# A minibinder against 60S ribosomal protein L22-like 1

Our target was 60S ribosomal protein L22-like 1, from Amniota: MAPQKDRKSKKSTWKFCLDLTHPVEDGILDSGNFEQFLKEKVKVNGKTGNLGNTVHIERLKNKITVTSEKQFSKRYLKYLTKKYLKKNNLRDWLRVVASDKETYELRYFQISQDEEGSESEE

We began with this 73-residue minibinder: GEYEEEEEEYERELEEALRREDLEEVLEVYRKYKKFSRKFFLRVLRRVVRSSEEPRPVKALGIKVELAIEKEQ

A model of the two together, with the target as the first chain:
Amino acid sequence: MAPQKDRKSKKSTWKFCLDLTHPVEDGILDSGNFEQFLKEKVKVNGKTGNLGNTVHIERLKNKITVTSEKQFSKRYLKYLTKKYLKKNNLRDWLRVVASDKETYELRYFQISQDEEGSESEE
Amino acid sequence: GEYEEEEEEYERELEEALRREDLEEVLEVYRKYKKFSRKFFLRVLRRVVRSSEEPRPVKALGIKVELAIEKEQ
Repeated sequence: MAPQKDRKSKKSTWKFCLDLTHPVEDGILDSGNFEQFLKEKVKVNGKTGNLGNTVHIERLKNKITVTSEKQFSKRYLKYLTKKYLKKNNLRDWLRVVASDKETYELRYFQISQDEEGSESEE
Repeated sequence: GEYEEEEEEYERELEEALRREDLEEVLEVYRKYKKFSRKFFLRVLRRVVRSSEEPRPVKALGIKVELAIEKEQ
């Protein structure tokens, strides 16, 4: 007897990376502090502090990897990253740039760099 | 006036300290001329930090200084 339920085509794992290399090397961002912020702020079933076995957040060197067994969008990770930057007064100095399909990178704000069309969010 | 000459010297000292990447020197410049305007200091600092011509270590120092000043009152 196989206890198989009907299945949807989307039961997979979502995995995204935050590359924090430059600001961490330059001493303006603490990757361990950011990792802890993500662990506290990611919502599962509408609740924070509810990661359980559903969302795994891991830091290796200057990169953070978020792996989820439930649907988890890259845009949601960007939102949380921007929130962290604002809380730490870094929003004016660092931009969250999609460097890869599954990766965001933190880059210094510069006049000619604009993959997101930054419109000064004050 | 005499304040114009001090402002020019202040800007020069601040930019030189930032380019030497010396946090203590930048803070000394800030304290030496603090009575002119904190707003003026931060404006100069931000101009340097956001310049595409400045290297990352100079930008990072500028950011660290701004964060330190924001913690002081």

Every structure and outcome here was computed, and none was measured.

Let's get our bearings. In the starting model, the binder's helix 3 lay against the target's loop residues D92, W93 and F109. Helix 4 ran past the target's H22, acidic E25 and D26, and G27 and I28, and also reached N89, W93 and Y108. Each variant was made from the best design so far, the incumbent, and compared with it.

## Helix 4 and the target's H22 to I28 stretch

Benchmarked against the incumbent, the R56->K variant ranked lower for predicted binding. The binder's arginine had rested on the target's H22 and Y108 while forming salt bridges with E25 and D26. With lysine, there was no reliable pose to inspect. The charge was preserved, so the loss probably reflected arginine's reach and its broad, flat guanidinium group.

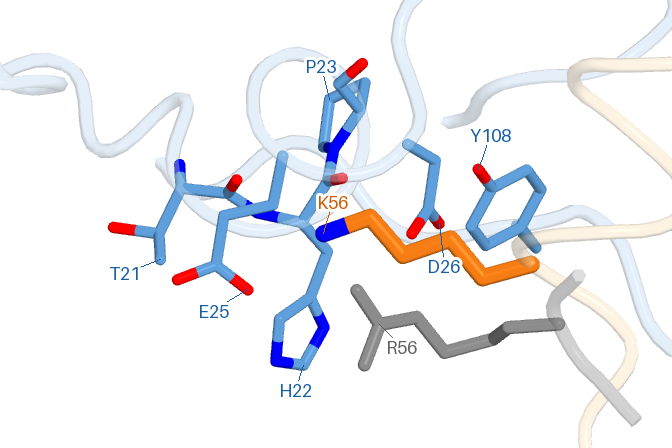
R56->K laid onto the earlier pose near the target's H22, E25, D26 and Y108, with the old side chain gray, the new one orange and target residues blue. Each close-up shows one of several predicted models, with close polar atoms joined by dashes; some don't hold up in repeat predictions, and the text doesn't count them.

The variant combining R56->H and L67->I was predicted to bind the target worse. It could not be placed with confidence. Histidine is shorter than arginine and mostly neutral, an unlikely partner for the target's E25 and D26. But the binder's L67, which had touched the target's N89, changed too, so we could not divide the blame.

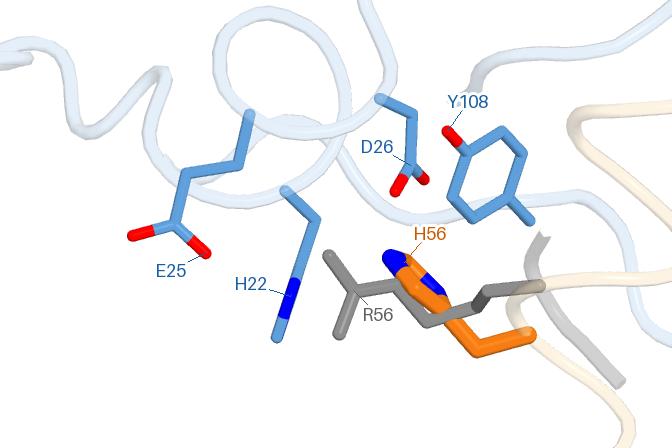
R56->H beside the target's H22, E25, D26 and Y108.

Next came K64->D versus the incumbent: weaker, by prediction. The binder's lysine had hydrogen-bonded to the backbone of the target's D26 and lain along G27 and I28. The variant's position was uncertain, but aspartate cannot donate that bond, and it presumably brought an unwelcome negative charge to an acidic patch.

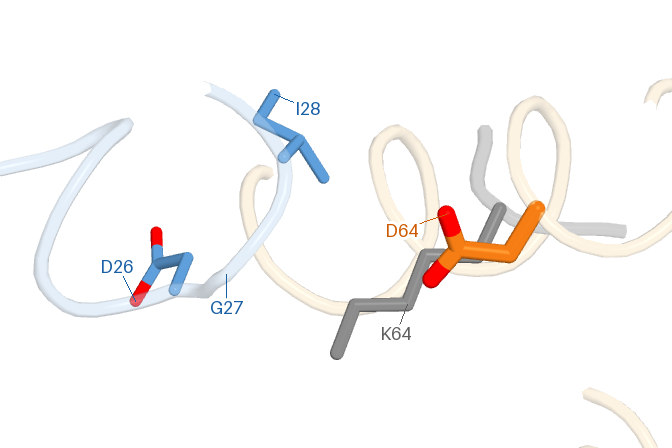
K64->D laid onto the earlier pose by the target's D26, G27 and I28.

## Helices 3 and 4 around the target's W93

What R46->Y, V49->N and R50->L together did to modelled binding was weaken it. All three original binder residues had leaned on the target's W93, and R50 had also touched F109 and hydrogen-bonded to the backbone of D92. No dependable pose emerged. Losing positive charge near D92, or making position 49 polar beside a tryptophan, could each have contributed.

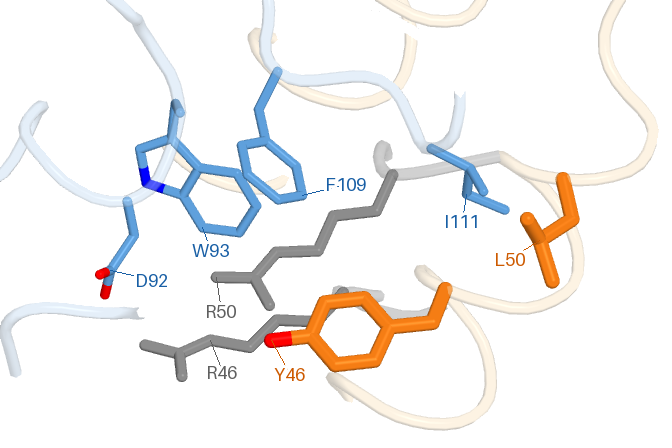
R50->L and R46->Y laid onto the earlier pose near the target's D92, W93, F109 and I111.

As for I63->V, this binder was expected to hold the target more tightly, and it became the incumbent. Isoleucine had contacted the target's I28, W93 and Y108, and valine kept I28 and W93. Elsewhere, the binder's L45 reached W93, its K64 left G27, its L67 left N89, and its E66 came near the like-charged D92. Those contacts hardly explained the gain, though perhaps a smaller hydrophobic side chain let the helices settle more comfortably.

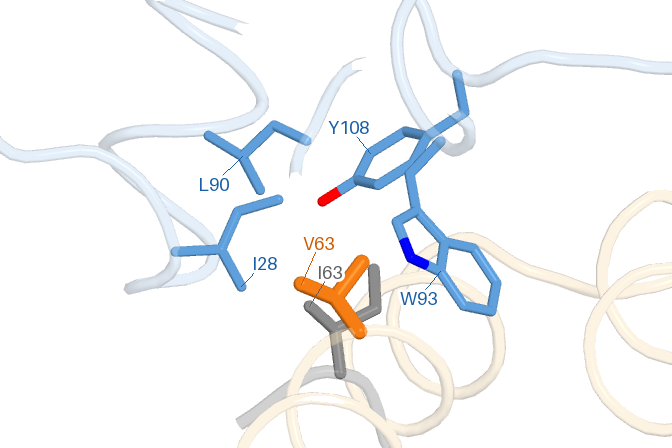
I63->V among the target's I28, L90, W93 and Y108.

Set against the new incumbent, the variant with R46->V and A60->D ranked far lower for predicted binding. By now the binder's R46 lay against the target's W93 and formed a salt bridge with D92, which valine could not do. Its A60 sat against the target's D26, where aspartate would put acid beside acid. Either might have hurt, and the modelling offered no trustworthy arrangement.

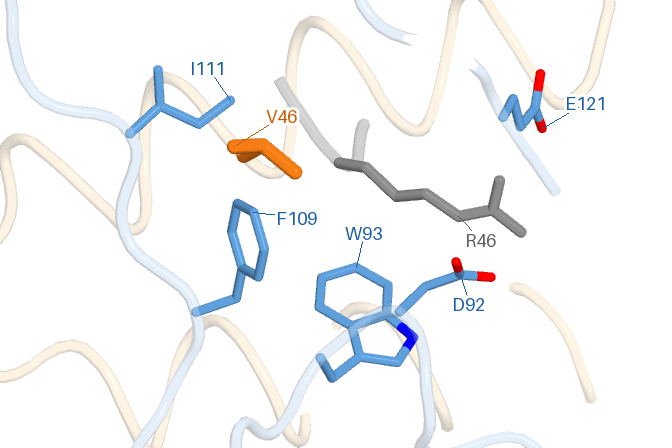
R46->V laid onto the earlier pose near the target's D92, W93, F109 and I111.

The variant carrying A60->G and V63->P was computed to bind far worse. The binder's alanine had touched the target's D26, and its valine I28 and W93, while the variant found no convincing placement. Glycine loosens a helix and proline interrupts its backbone hydrogen bonds, so the pair plausibly disturbed helix 4 itself.

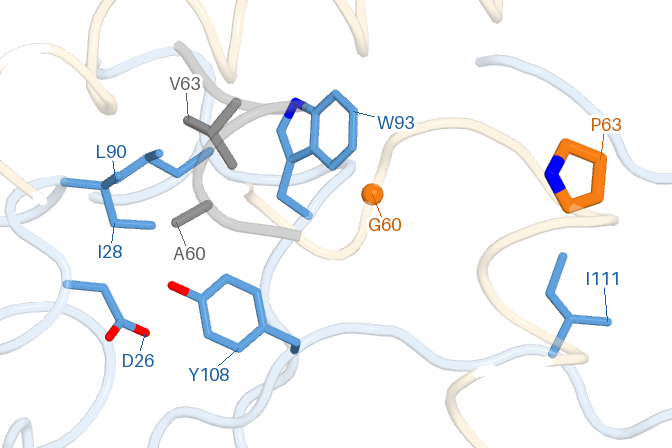
V63->P and A60->G laid onto the earlier pose near the target's D26, I28, W93 and Y108.

Now take L42->K, P57->K and E70->N versus the incumbent: far stronger in the prediction, and all three were carried forward. The binder's L42 had made no lasting contact, whereas K42 lay against the target's W93. Position 57 stayed clear of the target, and N70 gave up the hydrogen bond that E70 had made to the target's N89.

The pose also shifted. The binder's R38 took over the salt bridge to the target's D92 from R46, and its F41 met W93. Its R46 and V49 left W93, with R46 moving onto the target's I111. Added positive charge may have suited this acidic surface, and removing proline may have steadied helix 4, but no replacement was tested alone.

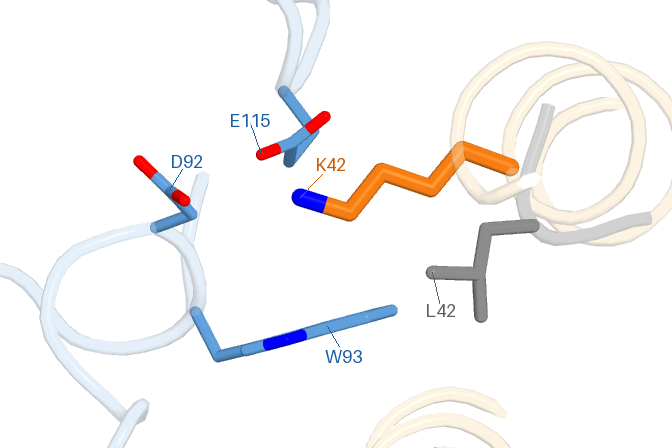
L42->K near the target's D92, W93 and E115, with the old binder laid onto the new pose.

## Along the face of helix 4

What A60->D did on its own was weaken predicted binding greatly. In this incumbent, the binder's alanine nestled against the target's D26 and Y108. With aspartate the pose became uncertain, most likely because a larger, negative group was forced against D26. So this replacement could do harm without R46->V, although the binder around it had changed since that pairing.

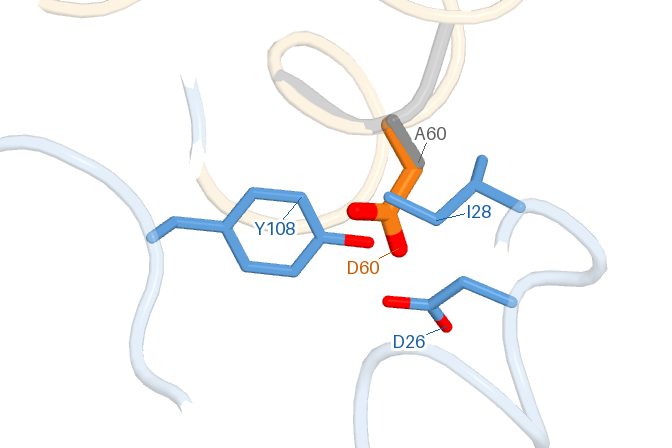
A60->D laid onto the earlier pose by the target's D26, I28 and Y108.

With L67->M and N70->P, the binder was expected to hold the target far more loosely. Its L67 had only grazed the target's N88, and methionine only grazed I28. Neither residue at position 70 made steady contact. The binder's K42 gained a salt bridge to the target's D92, while its F41 lost W93. These changes seemed too modest for such a drop, and proline may have distorted the end of helix 4.

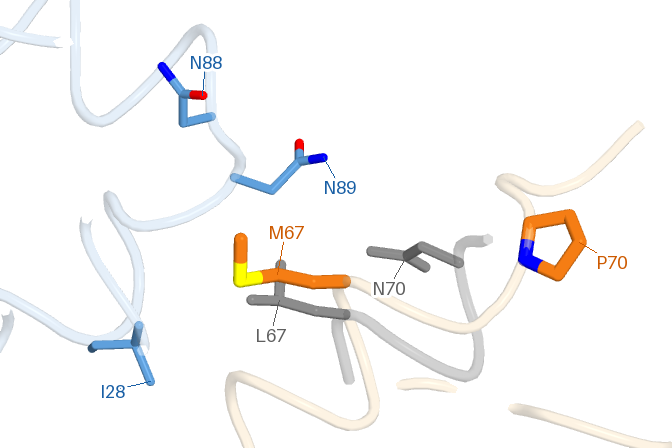
L67->M and N70->P near the target's I28, N88 and N89.

Measured against the incumbent in the calculation, R46->Y with V63->L and L67->F ranked far lower for binding. The binder's R46 had contacted the target's I111, its V63 had met I28 and W93, and its L67 had brushed N88. No credible pose remained. Extra bulk at 63 and 67 may have crowded the interface, but an arginine was lost at the same time.

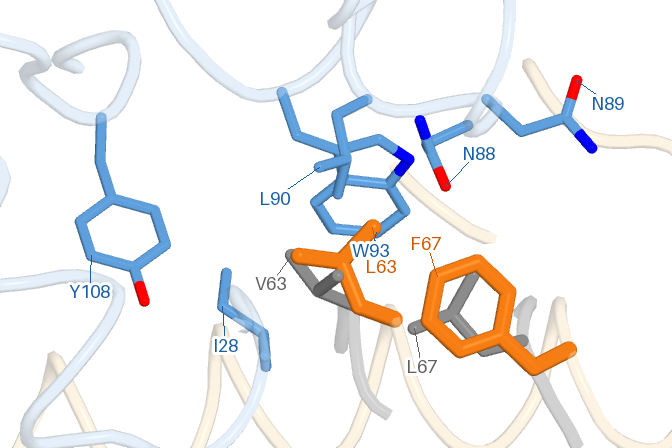
V63->L and L67->F near the target's I28, N88, N89, L90, W93 and Y108.

## The outer helices and the rim of the site

The variant with E16->D and Y30->R was predicted to bind better, and it took over as incumbent. These positions, in the binder's helices 1 and 2, had no steady target contact before or after. The binder's L67 regained the target's N89, while its F41 and L45 lost W93. The contacts did not account for the improvement; an indirect effect on the fold or overall charge was possible.

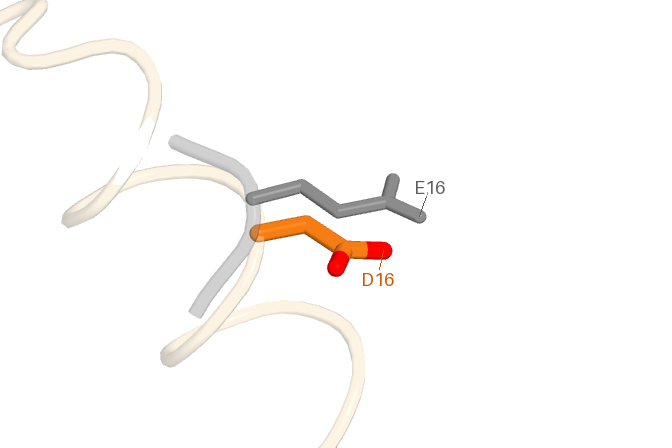
E16->D, with no target residue close enough to be drawn.

Then R56->K again, versus this later incumbent: far weaker, as modelled. The binder's arginine now hydrogen-bonded to the target's H22, rested on H22, D26 and Y108, and formed salt bridges with E25 and D26. Lysine once more left the pose unresolved. Seeing it lose in two backgrounds suggested that this spot needed arginine's shape and hydrogen bonding as well as its charge.

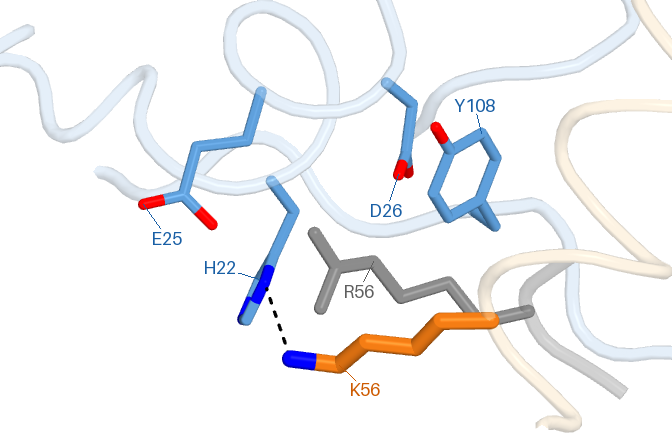
R56->K beside the target's H22, E25, D26 and Y108.

## The target's W93, Y108 and F109

What E8->R and E66->Q did to computed binding was strengthen it, and both were kept. The binder's position 8 remained away from the target, and Q66 lay on the target's W93 as E66 had. The binder's F41 returned to W93 and its K64 to G27. Remember that E66 had earlier come close to the target's D92. A neutral amide might have eased repulsion there, though both replacements made the binder more positive and neither was isolated.

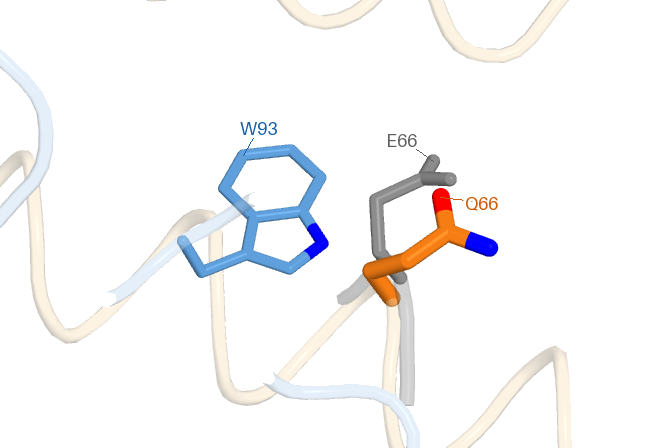
E66->Q against the target's W93.

Turning to K59->M, the binder was expected to grip the target more loosely. Its lysine had lain along the target's Y108 and F109 and hydrogen-bonded to the backbone of F109. Methionine touched W93 and Y108 but had no donor for that bond. The binder's R38 and F41 also came off W93, and its K42 lost a hydrogen bond to the backbone of the target's D92. Lysine's charged tip apparently helped hold the neighbouring helix in place too.

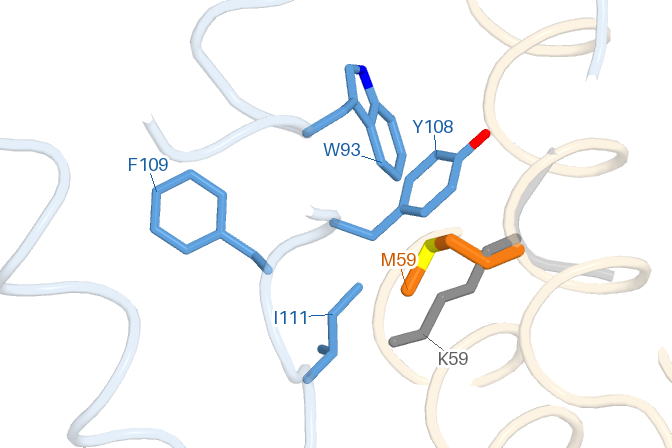
K59->M among the target's W93, Y108, F109 and I111.

Benchmarked against the incumbent, the F41->Y variant ranked higher for predicted binding and was adopted. Both binder rings packed against the target's W93, so the contacts did not reveal why. Tyrosine's hydroxyl may simply have suited a partly exposed edge of the interface.

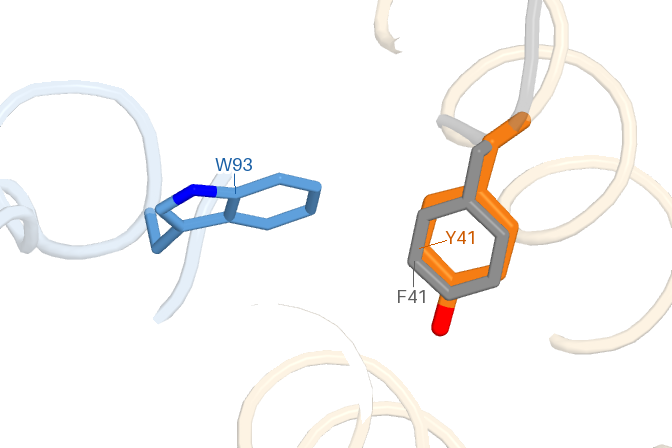
F41->Y against the target's W93.

## What the target asks of a binder

That variant was the best overall, with a confidently modelled interface and far better predicted binding than the start. It carried E8->R, E16->D, Y30->R, F41->Y, L42->K, P57->K, I63->V, E66->Q and E70->N.

Here is its sequence: GEYEEEEREYERELEDALRREDLEEVLEVRRKYKKFSRKFYKRVLRRVVRSSEEPRKVKALGVKVQLAINKEQ

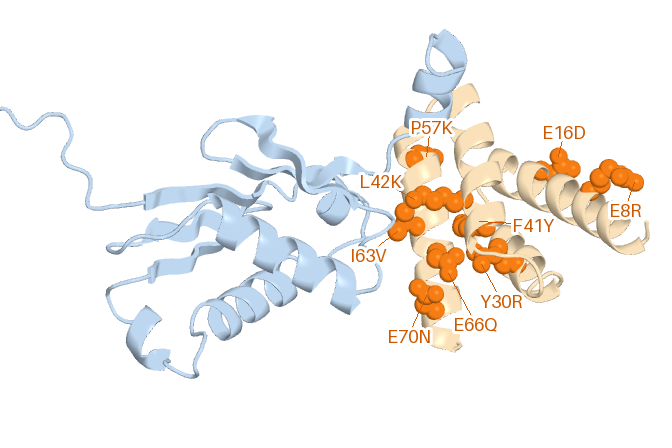
The whole final complex, with the target pale blue, the binder pale orange and side chains that differ from the start as orange spheres.

So what did the predictions favor? On the binder's helix 4, the evidence was most direct for arginine at 56, facing the target's H22, E25 and D26, and lysines at 59 and 64, bonding to the target's backbone at F109 and D26. They preferred alanine to aspartate at 60, and compact valine at 63 against the target's I28, W93 and Y108. The binder's Q66 on W93 and L67 on N89 and L90 completed that face, though neither position was tested alone.

On helix 3, the favored design surrounded the target's W93 with R38, Y41 and K42, with R38 and K42 also engaging D92. The binder's L45, R46, V49 and R50 covered the target's F109 to I111 stretch, and R50 paired with D114. Of these positions, only 41 was varied alone, and tyrosine beat phenylalanine.

The predictions argued against acids at binder positions 60 and 64, lysine at 56 and methionine at 59. More tentatively, since these came in combinations, they discouraged new prolines or glycine in helix 4 and extra bulk at 63 and 67. Above all, they favored long basic side chains for the target's acids and backbone carbonyls, around a snug hydrophobic contact at W93.